# Refining a nanobody against OLC1v1007935C1

The target is OLC1v1007935C1 from Oldenlandia corymbosa var. corymbosa.

Target sequence: MTCFTPNSVTITLILIIRLWCGFVNSTPNTTIDKEVCSGGTYLAGDPYTNSVAYVLDEVMINTPYSPGYQYGVFSPFLNSPALGFGGCAQFLSPLECSSCMVAAFNEVLKRCCGYVSGAVILTDCSIGYKDIEPDL

Starting nanobody, numbered sequentially along the chain: QVQLVESGGGLVQAGGSLRLSCAASGSTSGLIAMGWYRQAPGKQRDFLAVISVNGNTRYADSVKGRFTISRDNAKNTAYLQMNSLKVEDTAVYYCAAWIFTGDAKAYWGQGTQVTVSS

Predicted structure:
């Protein structure tokens, strides 16, 4: 990527190149491929709310700095344990992974709000949470 | 297609030690955590210990200090070291694995019997 001294023709070519190159790279693709919400529901105020919030925050924050862009964490609370998990495409930079994880975090909260288990798969990253109680 | 194979169960005297192993095989890409549960006759299946791909662990209070979960990332294998065993630890021990490839799925082993005699 090189910066050009702009003129009318140069600015037009740069914009055209940017439109075409925008399909190739530079920002993570946060298009939603899949969402899965399951395992029943819980209400706001349930202690599980704290477990879900904890693991999703940890996953969003730490995935960009984890080996292989893969992260898993358990909530630390005595009751209502949760597992959080996430990952980024290997070709992303840490900044792009972080941006994708923020998008994934917002989507899983929006789409799976109140479900015991939830996951959102974006093209370039994913996030999710699940209870670990043995109800098979 | 993930198979979990538990091993290391058996008969042991109270106060003794036993180490369980659980090997995950098949389509294990996306393995994010493994864990151990147990079920005594007539009881619900109880949580014991879990370990994430990053090494984060969580233990049930009833076994904290006596049981240690660990994993070998290269082999997709989890271990449960059980020390100071009591008759009350007699149960079928089940391995669990969580795999995330588009949704989170839990997989279970067939179980291995642990019997603690006085």
């Amino acid at each position: 990527m090189t910066c050009f001294t702009p003129n009318s023709v140069t600015i037009t070519l740069i914009l055209i190149i940017r439109l075409w190159c925008g399909f190739v790279n530079s920002t993570p693709n946060t298009t939603i491929d899949k969402e899965v919400c399951s395992g029943g529901t819980y209400l706001a105020g349930d202690p599980y709310t704290n477990s879900v919030a904890y693991v999703l925050d940890e996953v969003m924050i730490n995935t960009p700095y984890s080996p292989g862009y893969q992260y898993g964490v358990f909530s630390p609370f005595l009751n209502s344990p949760a597992l959080g998990f996430g990952g980024c495409a290997q070709f992303l930079s840490p900044l792009e992974c972080s941006s994708c994880m923020v998008a994934a975090f917002n989507e899983v909260l929006k789409r799976c709000c109140g479900y015991v288990s939830g996951a959102v798969i974006l093209t370039d990253c994913s996030i999710g949470y699940k209870d670990i109680e043995p109800d098979l | 297609q993930v198979q979990l194979v538990e091993s290391g169960g058996g008969l042991v005297q109270a106060g003794g030690s036993l180490r369980l192993s659980c090997a995950a095989s098949g389509s294990t890409s996306g393995l994010i955590a493994m864990g151990w549960y147990r079920q005594a006759p007539g009881k619900q299946r109880d949580f014991l210990a879990v370990i994430s791909v990053n090494g984060n662990t969580r233990y049930a209070d009833s076994v904290k200090g006596r049981f240690t979960i660990s994993r070998d990332n290269a082999k997709n294998t989890a271990y449960l070291q059980m020390n100071s065993l009591k008759v009350e630890d007699t149960a079928v021990y089940y391995c669990a694995a969580w795999i995330f490839t588009g949704d989170a799925k839990a997989y279970w082993g067939q179980g291995t019997q642990v019997t603690v005699s006085s």

All structures and binding outcomes here come from computation, not measurement.

## CDR2 and the target strand around Phe74

The first candidate, S52G+D103R, is a much poorer predicted binder than the starting design, which remains the working design. Originally, CDR2 Ser52 hydrogen-bonds to the target's Gly72 backbone and lies against its Phe74, while CDR3 Asp103 touches target Val36. Losing the hydroxyl or reversing the charge could each hurt, but the candidate cannot be placed reliably.

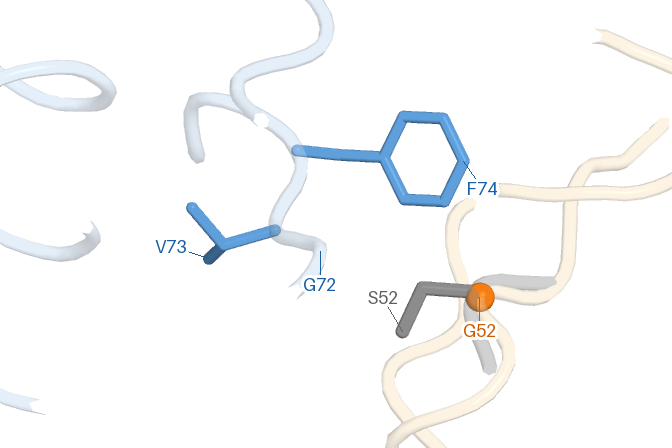
S52G overlaid on the earlier pose near target Gly72 and Phe74, with the old side chain gray, the new orange and target residues blue. In every panel, a dashed line is a polar contact in that particular model; the text goes by what most predictions agree on, which may be fewer bonds.

I51G+N56H gives a poorer predicted binder and is dropped. His56 rests against target Tyr71 and Val73, where asparagine made only glancing contact with the strand, and position 51 still just grazes target Phe74. These contacts do not explain the decline, though glycine may weaken CDR2's own structure.

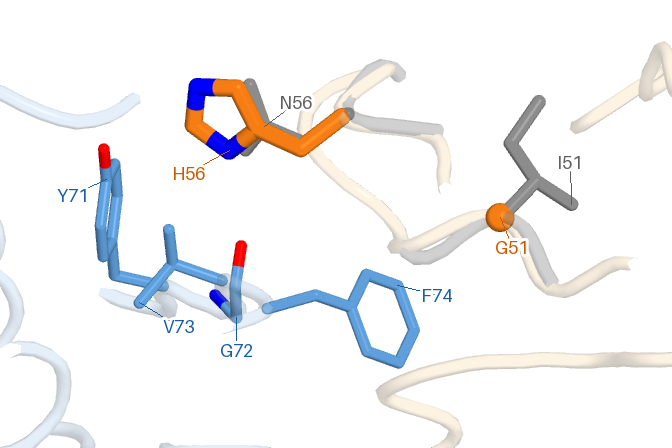
I51G+N56H beside target Tyr71, Val73 and Phe74.

S52K+D103G is also discarded as a much poorer predicted binder. No dependable complex emerges. A long lysine may crowd the serine's place by target Gly72 and Phe74, but the loss of binder Asp103 could matter too.

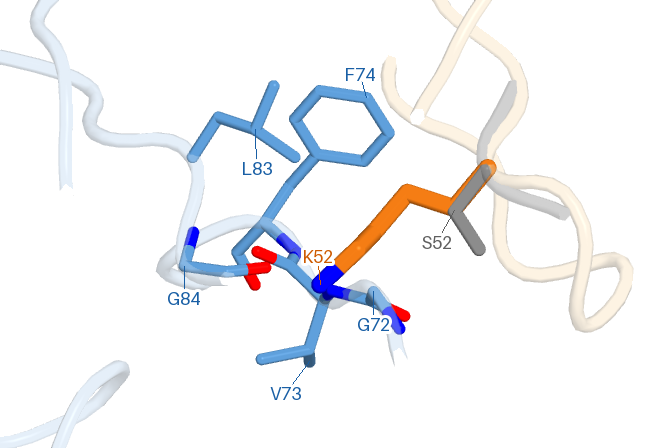
S52K overlaid on the earlier pose near target Gly72, Phe74 and Leu83.

N54K+K105E produces a much better predicted binder and becomes the working design. Lys54 keeps asparagine's contact with target Tyr71, although binder positions 52 and 54 both lose their hydrogen bonds to target Gly72. In CDR1, the Ser29 backbone now bonds to target Gln70, and Ile32 reaches target Gly72. CDR3 position 105 makes no lasting contact before or after, and neither replacement can be credited alone.

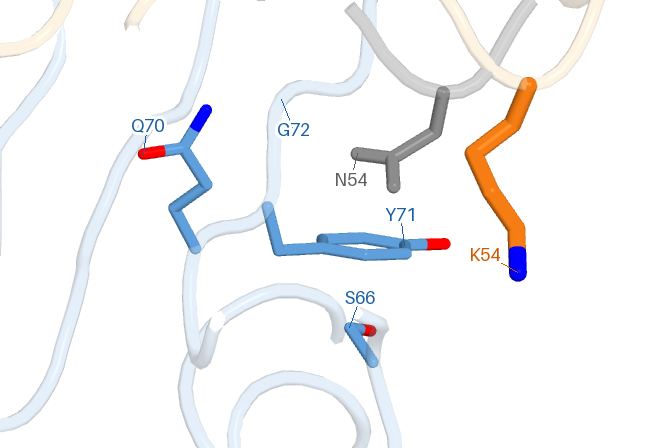
N54K near target Gln70, Tyr71 and Gly72.

## CDR3, the target's tail and its central strands

With N56S+A106R, the nanobody is a better predicted binder, and both replacements are kept. Ser56 preserves the hydrogen bond that Asn56 makes to the target's Phe74 backbone in the preceding model. CDR3 Ala106 had no stable partner, whereas arginine bonds to the backbone of target Ile132 and Glu133 and forms a salt bridge with Asp135. Its reach and positive charge suit this acidic tail, making it the likelier contributor.

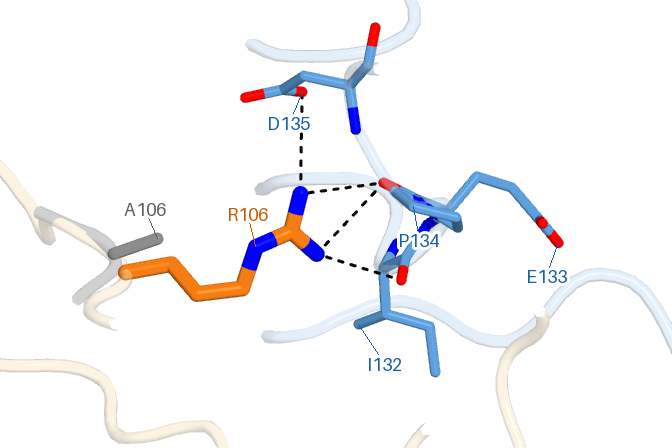
A106R beside target Ile132, Glu133 and Asp135.

A much poorer predicted binder results from G30E+F100I, so the working design stays. CDR3 Phe100 spreads across target Gln70, Phe85, Gly86 and Gly87, but isoleucine covers only Phe85 and Gly86. A flat ring probably fits this glycine-rich surface better. CDR1 position 30 only brushes target Gln70 either way, though losing glycine could strain the loop.

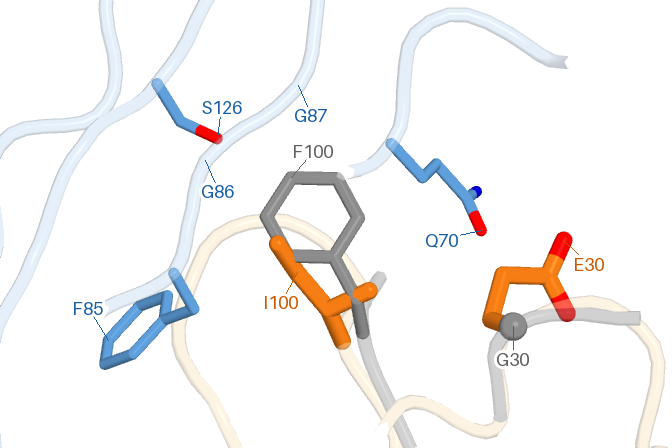
G30E+F100I near target Gln70, Phe85, Gly86 and Gly87.

## CDR2 and the edges of the site

Reverting with K54N yields a comparable predicted binder, and lysine is retained. Asn54 still touches target Tyr71, and both it and binder Ser52 regain their bonds to target Gly72, while binder Ile32 and Trp98 lose some packing. The tie hints that the earlier gain owed more to K105E, perhaps through charge or loop shape.

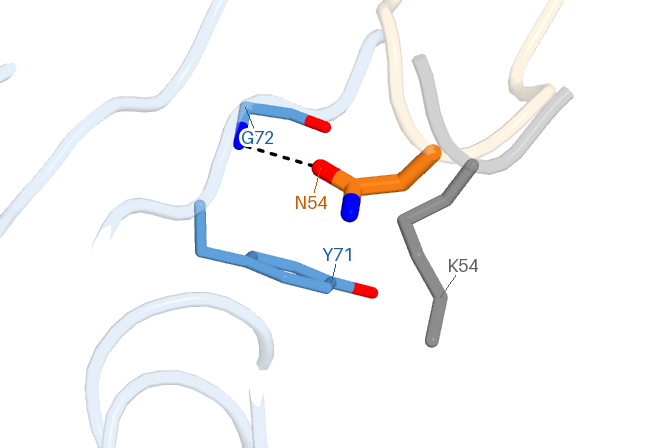
K54N beside target Tyr71 and Gly72.

R58A makes a better predicted binder and joins the working design. At the end of CDR2, Arg58 hydrogen-bonded to the backbone of target Phe77 and Leu78. Alanine gives this up and nestles against target Pro81, which the binder's framework Phe47 now also reaches. Framework Trp108 meets target Pro134 as well. Removing bulk apparently allows a fit worth more than the lost bonds.

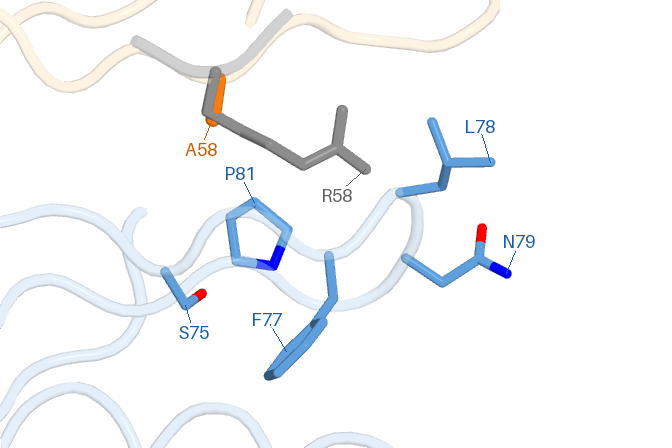
R58A at the target loop containing Phe77, Leu78 and Pro81.

## CDR2 and CDR3 along the strands

G102D is neither a better nor a poorer predicted binder and is not adopted. CDR3 position 102 bonds to target Ser126 through its backbone with either residue. Aspartate adds contact with target Ile121, but a charged group probably gains little from a hydrophobic neighbor.

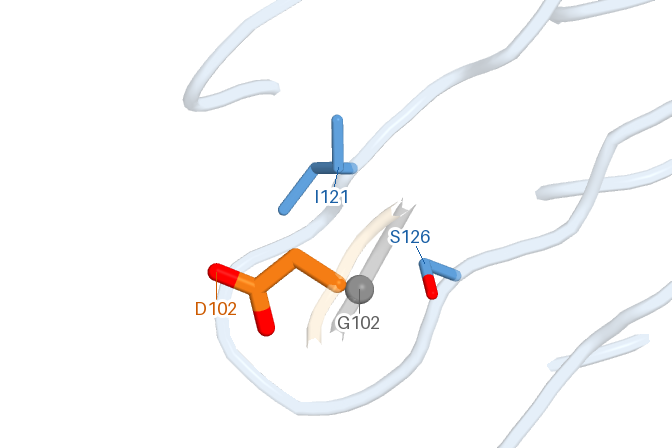
G102D near target Ile121 and Ser126.

The candidate S52V+K54F is a much poorer predicted binder and is set aside. Val52 touches target Val73 as well as Phe74, while Phe54 leaves target Tyr71 for Pro67. The binder also loses the Ser29 bond to target Gln70 and the Phe47 contact with target Pro81. Larger hydrophobic groups may push neighboring parts out of place.

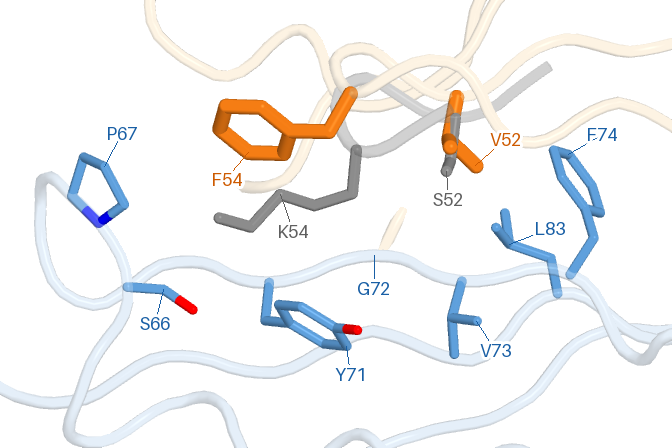
S52V+K54F near target Pro67, Tyr71, Val73 and Phe74.

K54R gives about as good a predicted binder as the working design, which keeps lysine. Arginine maintains contact with target Tyr71 and adds a hydrogen bond to target Ser66. That bond may simply replace one to water.

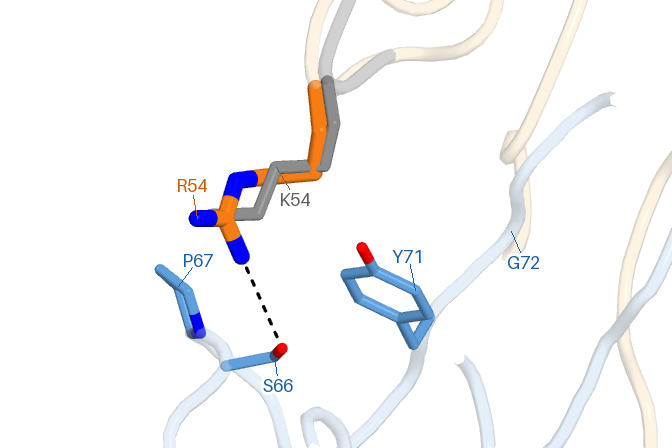
K54R beside target Ser66 and Tyr71.

S52H+F100A turns the nanobody into a much poorer predicted binder and is not kept. Its placement is too uncertain to read contacts from. Histidine adds bulk beside target Phe74, and alanine removes the ring covering target Phe85 through Gly87, so either could be responsible.

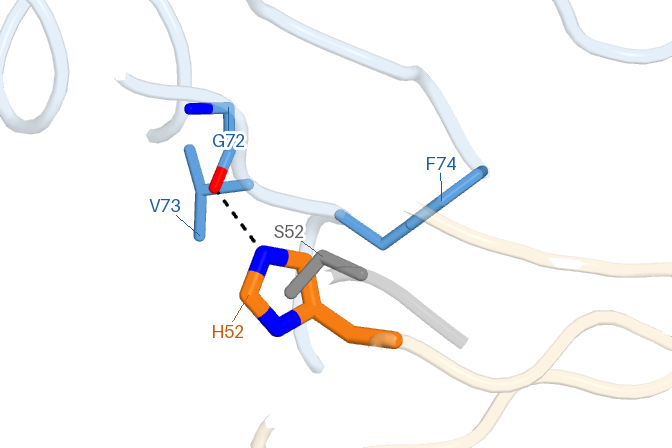
S52H near target Gly72, Val73 and Phe74.

With I51L+F100Y, the result is an equivalent predicted binder, leaving the working design unchanged. Leu51 skims target Phe74 as isoleucine did. Tyr100 preserves phenylalanine's contacts and adds hydrogen bonds to target Ser126 and the Gly87 backbone. This suggests that the ring matters more than the hydroxyl.

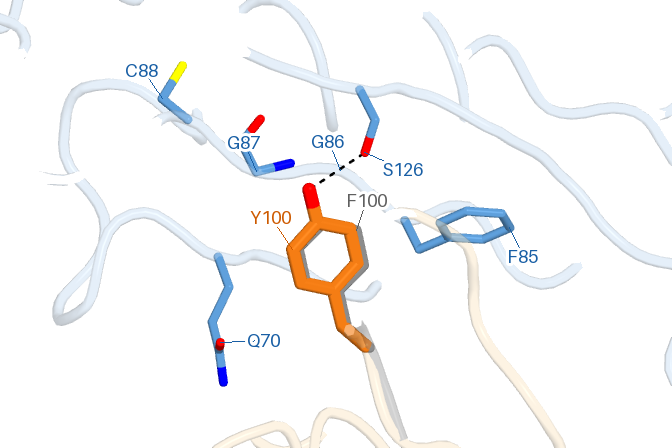
F100Y against target Gln70, Phe85, Gly87 and Ser126.

S52R alone is a much poorer predicted binder and is rejected. Serine sat against target Phe74, and with arginine no credible arrangement is found. This isolates position 52 as sensitive. Since the candidates carrying glycine, lysine, valine or histidine here also fared badly, the site may need a side chain that is small but not absent.

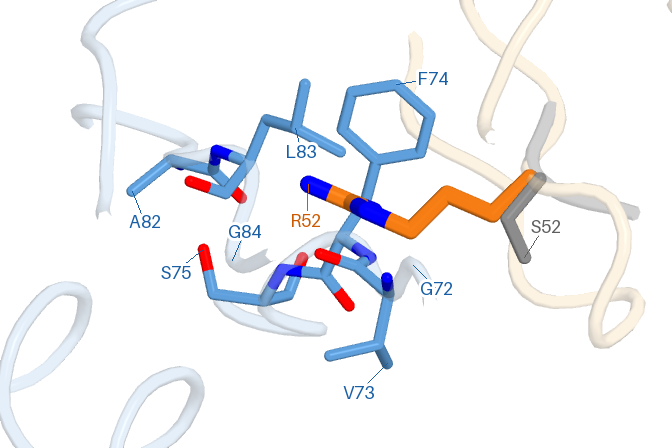
S52R overlaid on the earlier pose near target Gly72, Phe74 and Leu83.

## CDR3 around target Lys130 and the tail

K54N+R106A is a poorer predicted binder, so neither replacement is carried forward. Asn54 again bonds to target Gly72, but Ala106 loses arginine's hold on target Ile132, Glu133 and Asp135. Because K54N alone made little difference earlier, losing Arg106 is the probable cause.

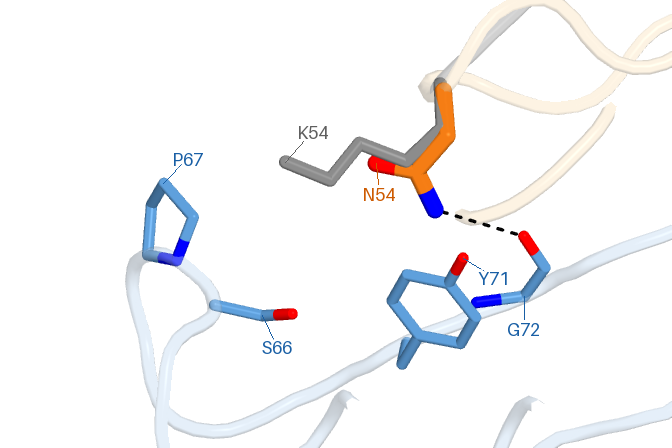
K54N near target Tyr71 and Gly72.

From S56M+D103V comes a much poorer predicted binder, which is passed over. Met56 trades serine's bond to the target's Phe74 backbone for contact with Val73. In the working design, Asp103 forms a salt bridge with target Lys130, whereas valine lies against target Phe85 and Ile121. Binder Phe47 and Ala58 also leave target Pro81. The new hydrophobic contacts seem not to repay these losses.

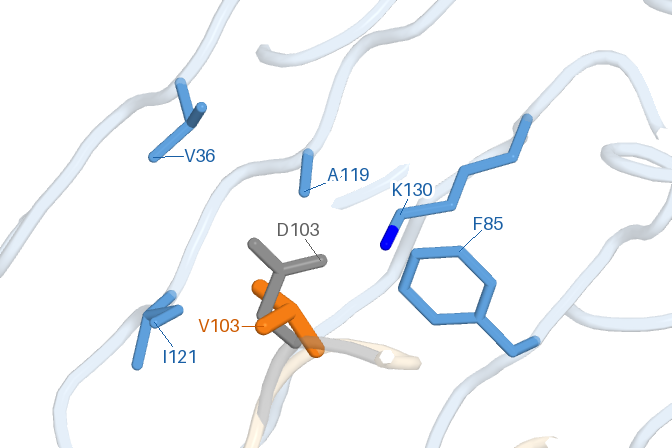
D103V among target Phe85, Ile121 and Lys130.

A58W+A104W is a much poorer predicted binder, and the alanines stay. Ala58 sits against target Pro81, while CDR3 Ala104 touches target Phe85 and bonds through its backbone to target Lys130. With tryptophans, no trustworthy complex is modelled, plausibly because one or both spaces are too tight.

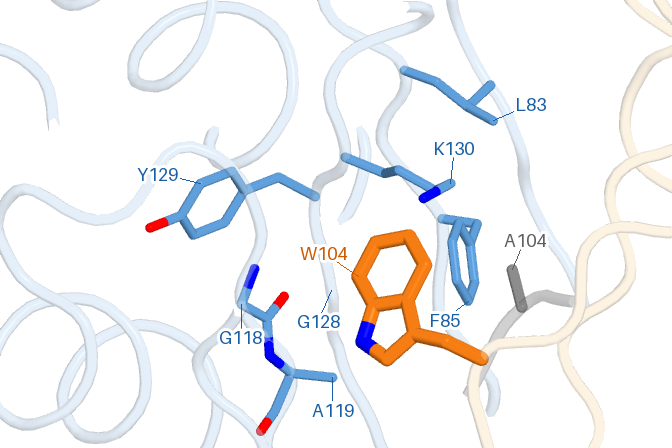
A104W near target Leu83, Phe85 and Lys130.

## The complete interface

The best design overall carries N54K+N56S+R58A+K105E+A106R and is a much better predicted binder than the start, with a confidently modelled interface.

Final sequence: QVQLVESGGGLVQAGGSLRLSCAASGSTSGLIAMGWYRQAPGKQRDFLAVISVKGSTAYADSVKGRFTISRDNAKNTAYLQMNSLKVEDTAVYYCAAWIFTGDAERYWGQGTQVTVSS

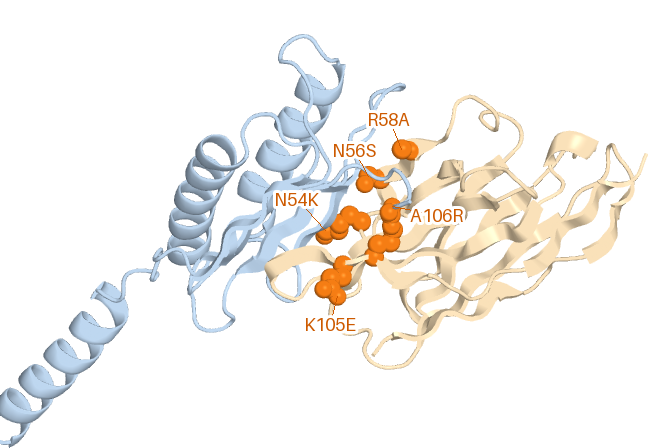
The final complex, with the target pale blue, the binder pale orange and side chains that differ from the start shown as orange spheres.

The predictions favor a hydrophobic center, with binder Ile32, Val50 and Trp98 covering target Phe74, Leu83, Phe85 and Ile132, although these binder positions were never varied. Beside them, an aromatic residue at binder position 100 suits target Phe85 through Gly87.

Around this center, the models favor complementary charges: binder Arg106 for the target's acidic tail and, less certainly, Asp103 for target Lys130. Glu105 belongs to the largest predicted gain, though its role is unexplained.

In CDR2, they favor serine at 52, a small hydrogen-bonding residue at 56 and alanine at 58, while 54 accepts asparagine, lysine or arginine. They argue against bulk at 52 and, more tentatively, against bulk at 58 or 104, removing the ring at 100, or trading polar anchors for hydrophobic contact.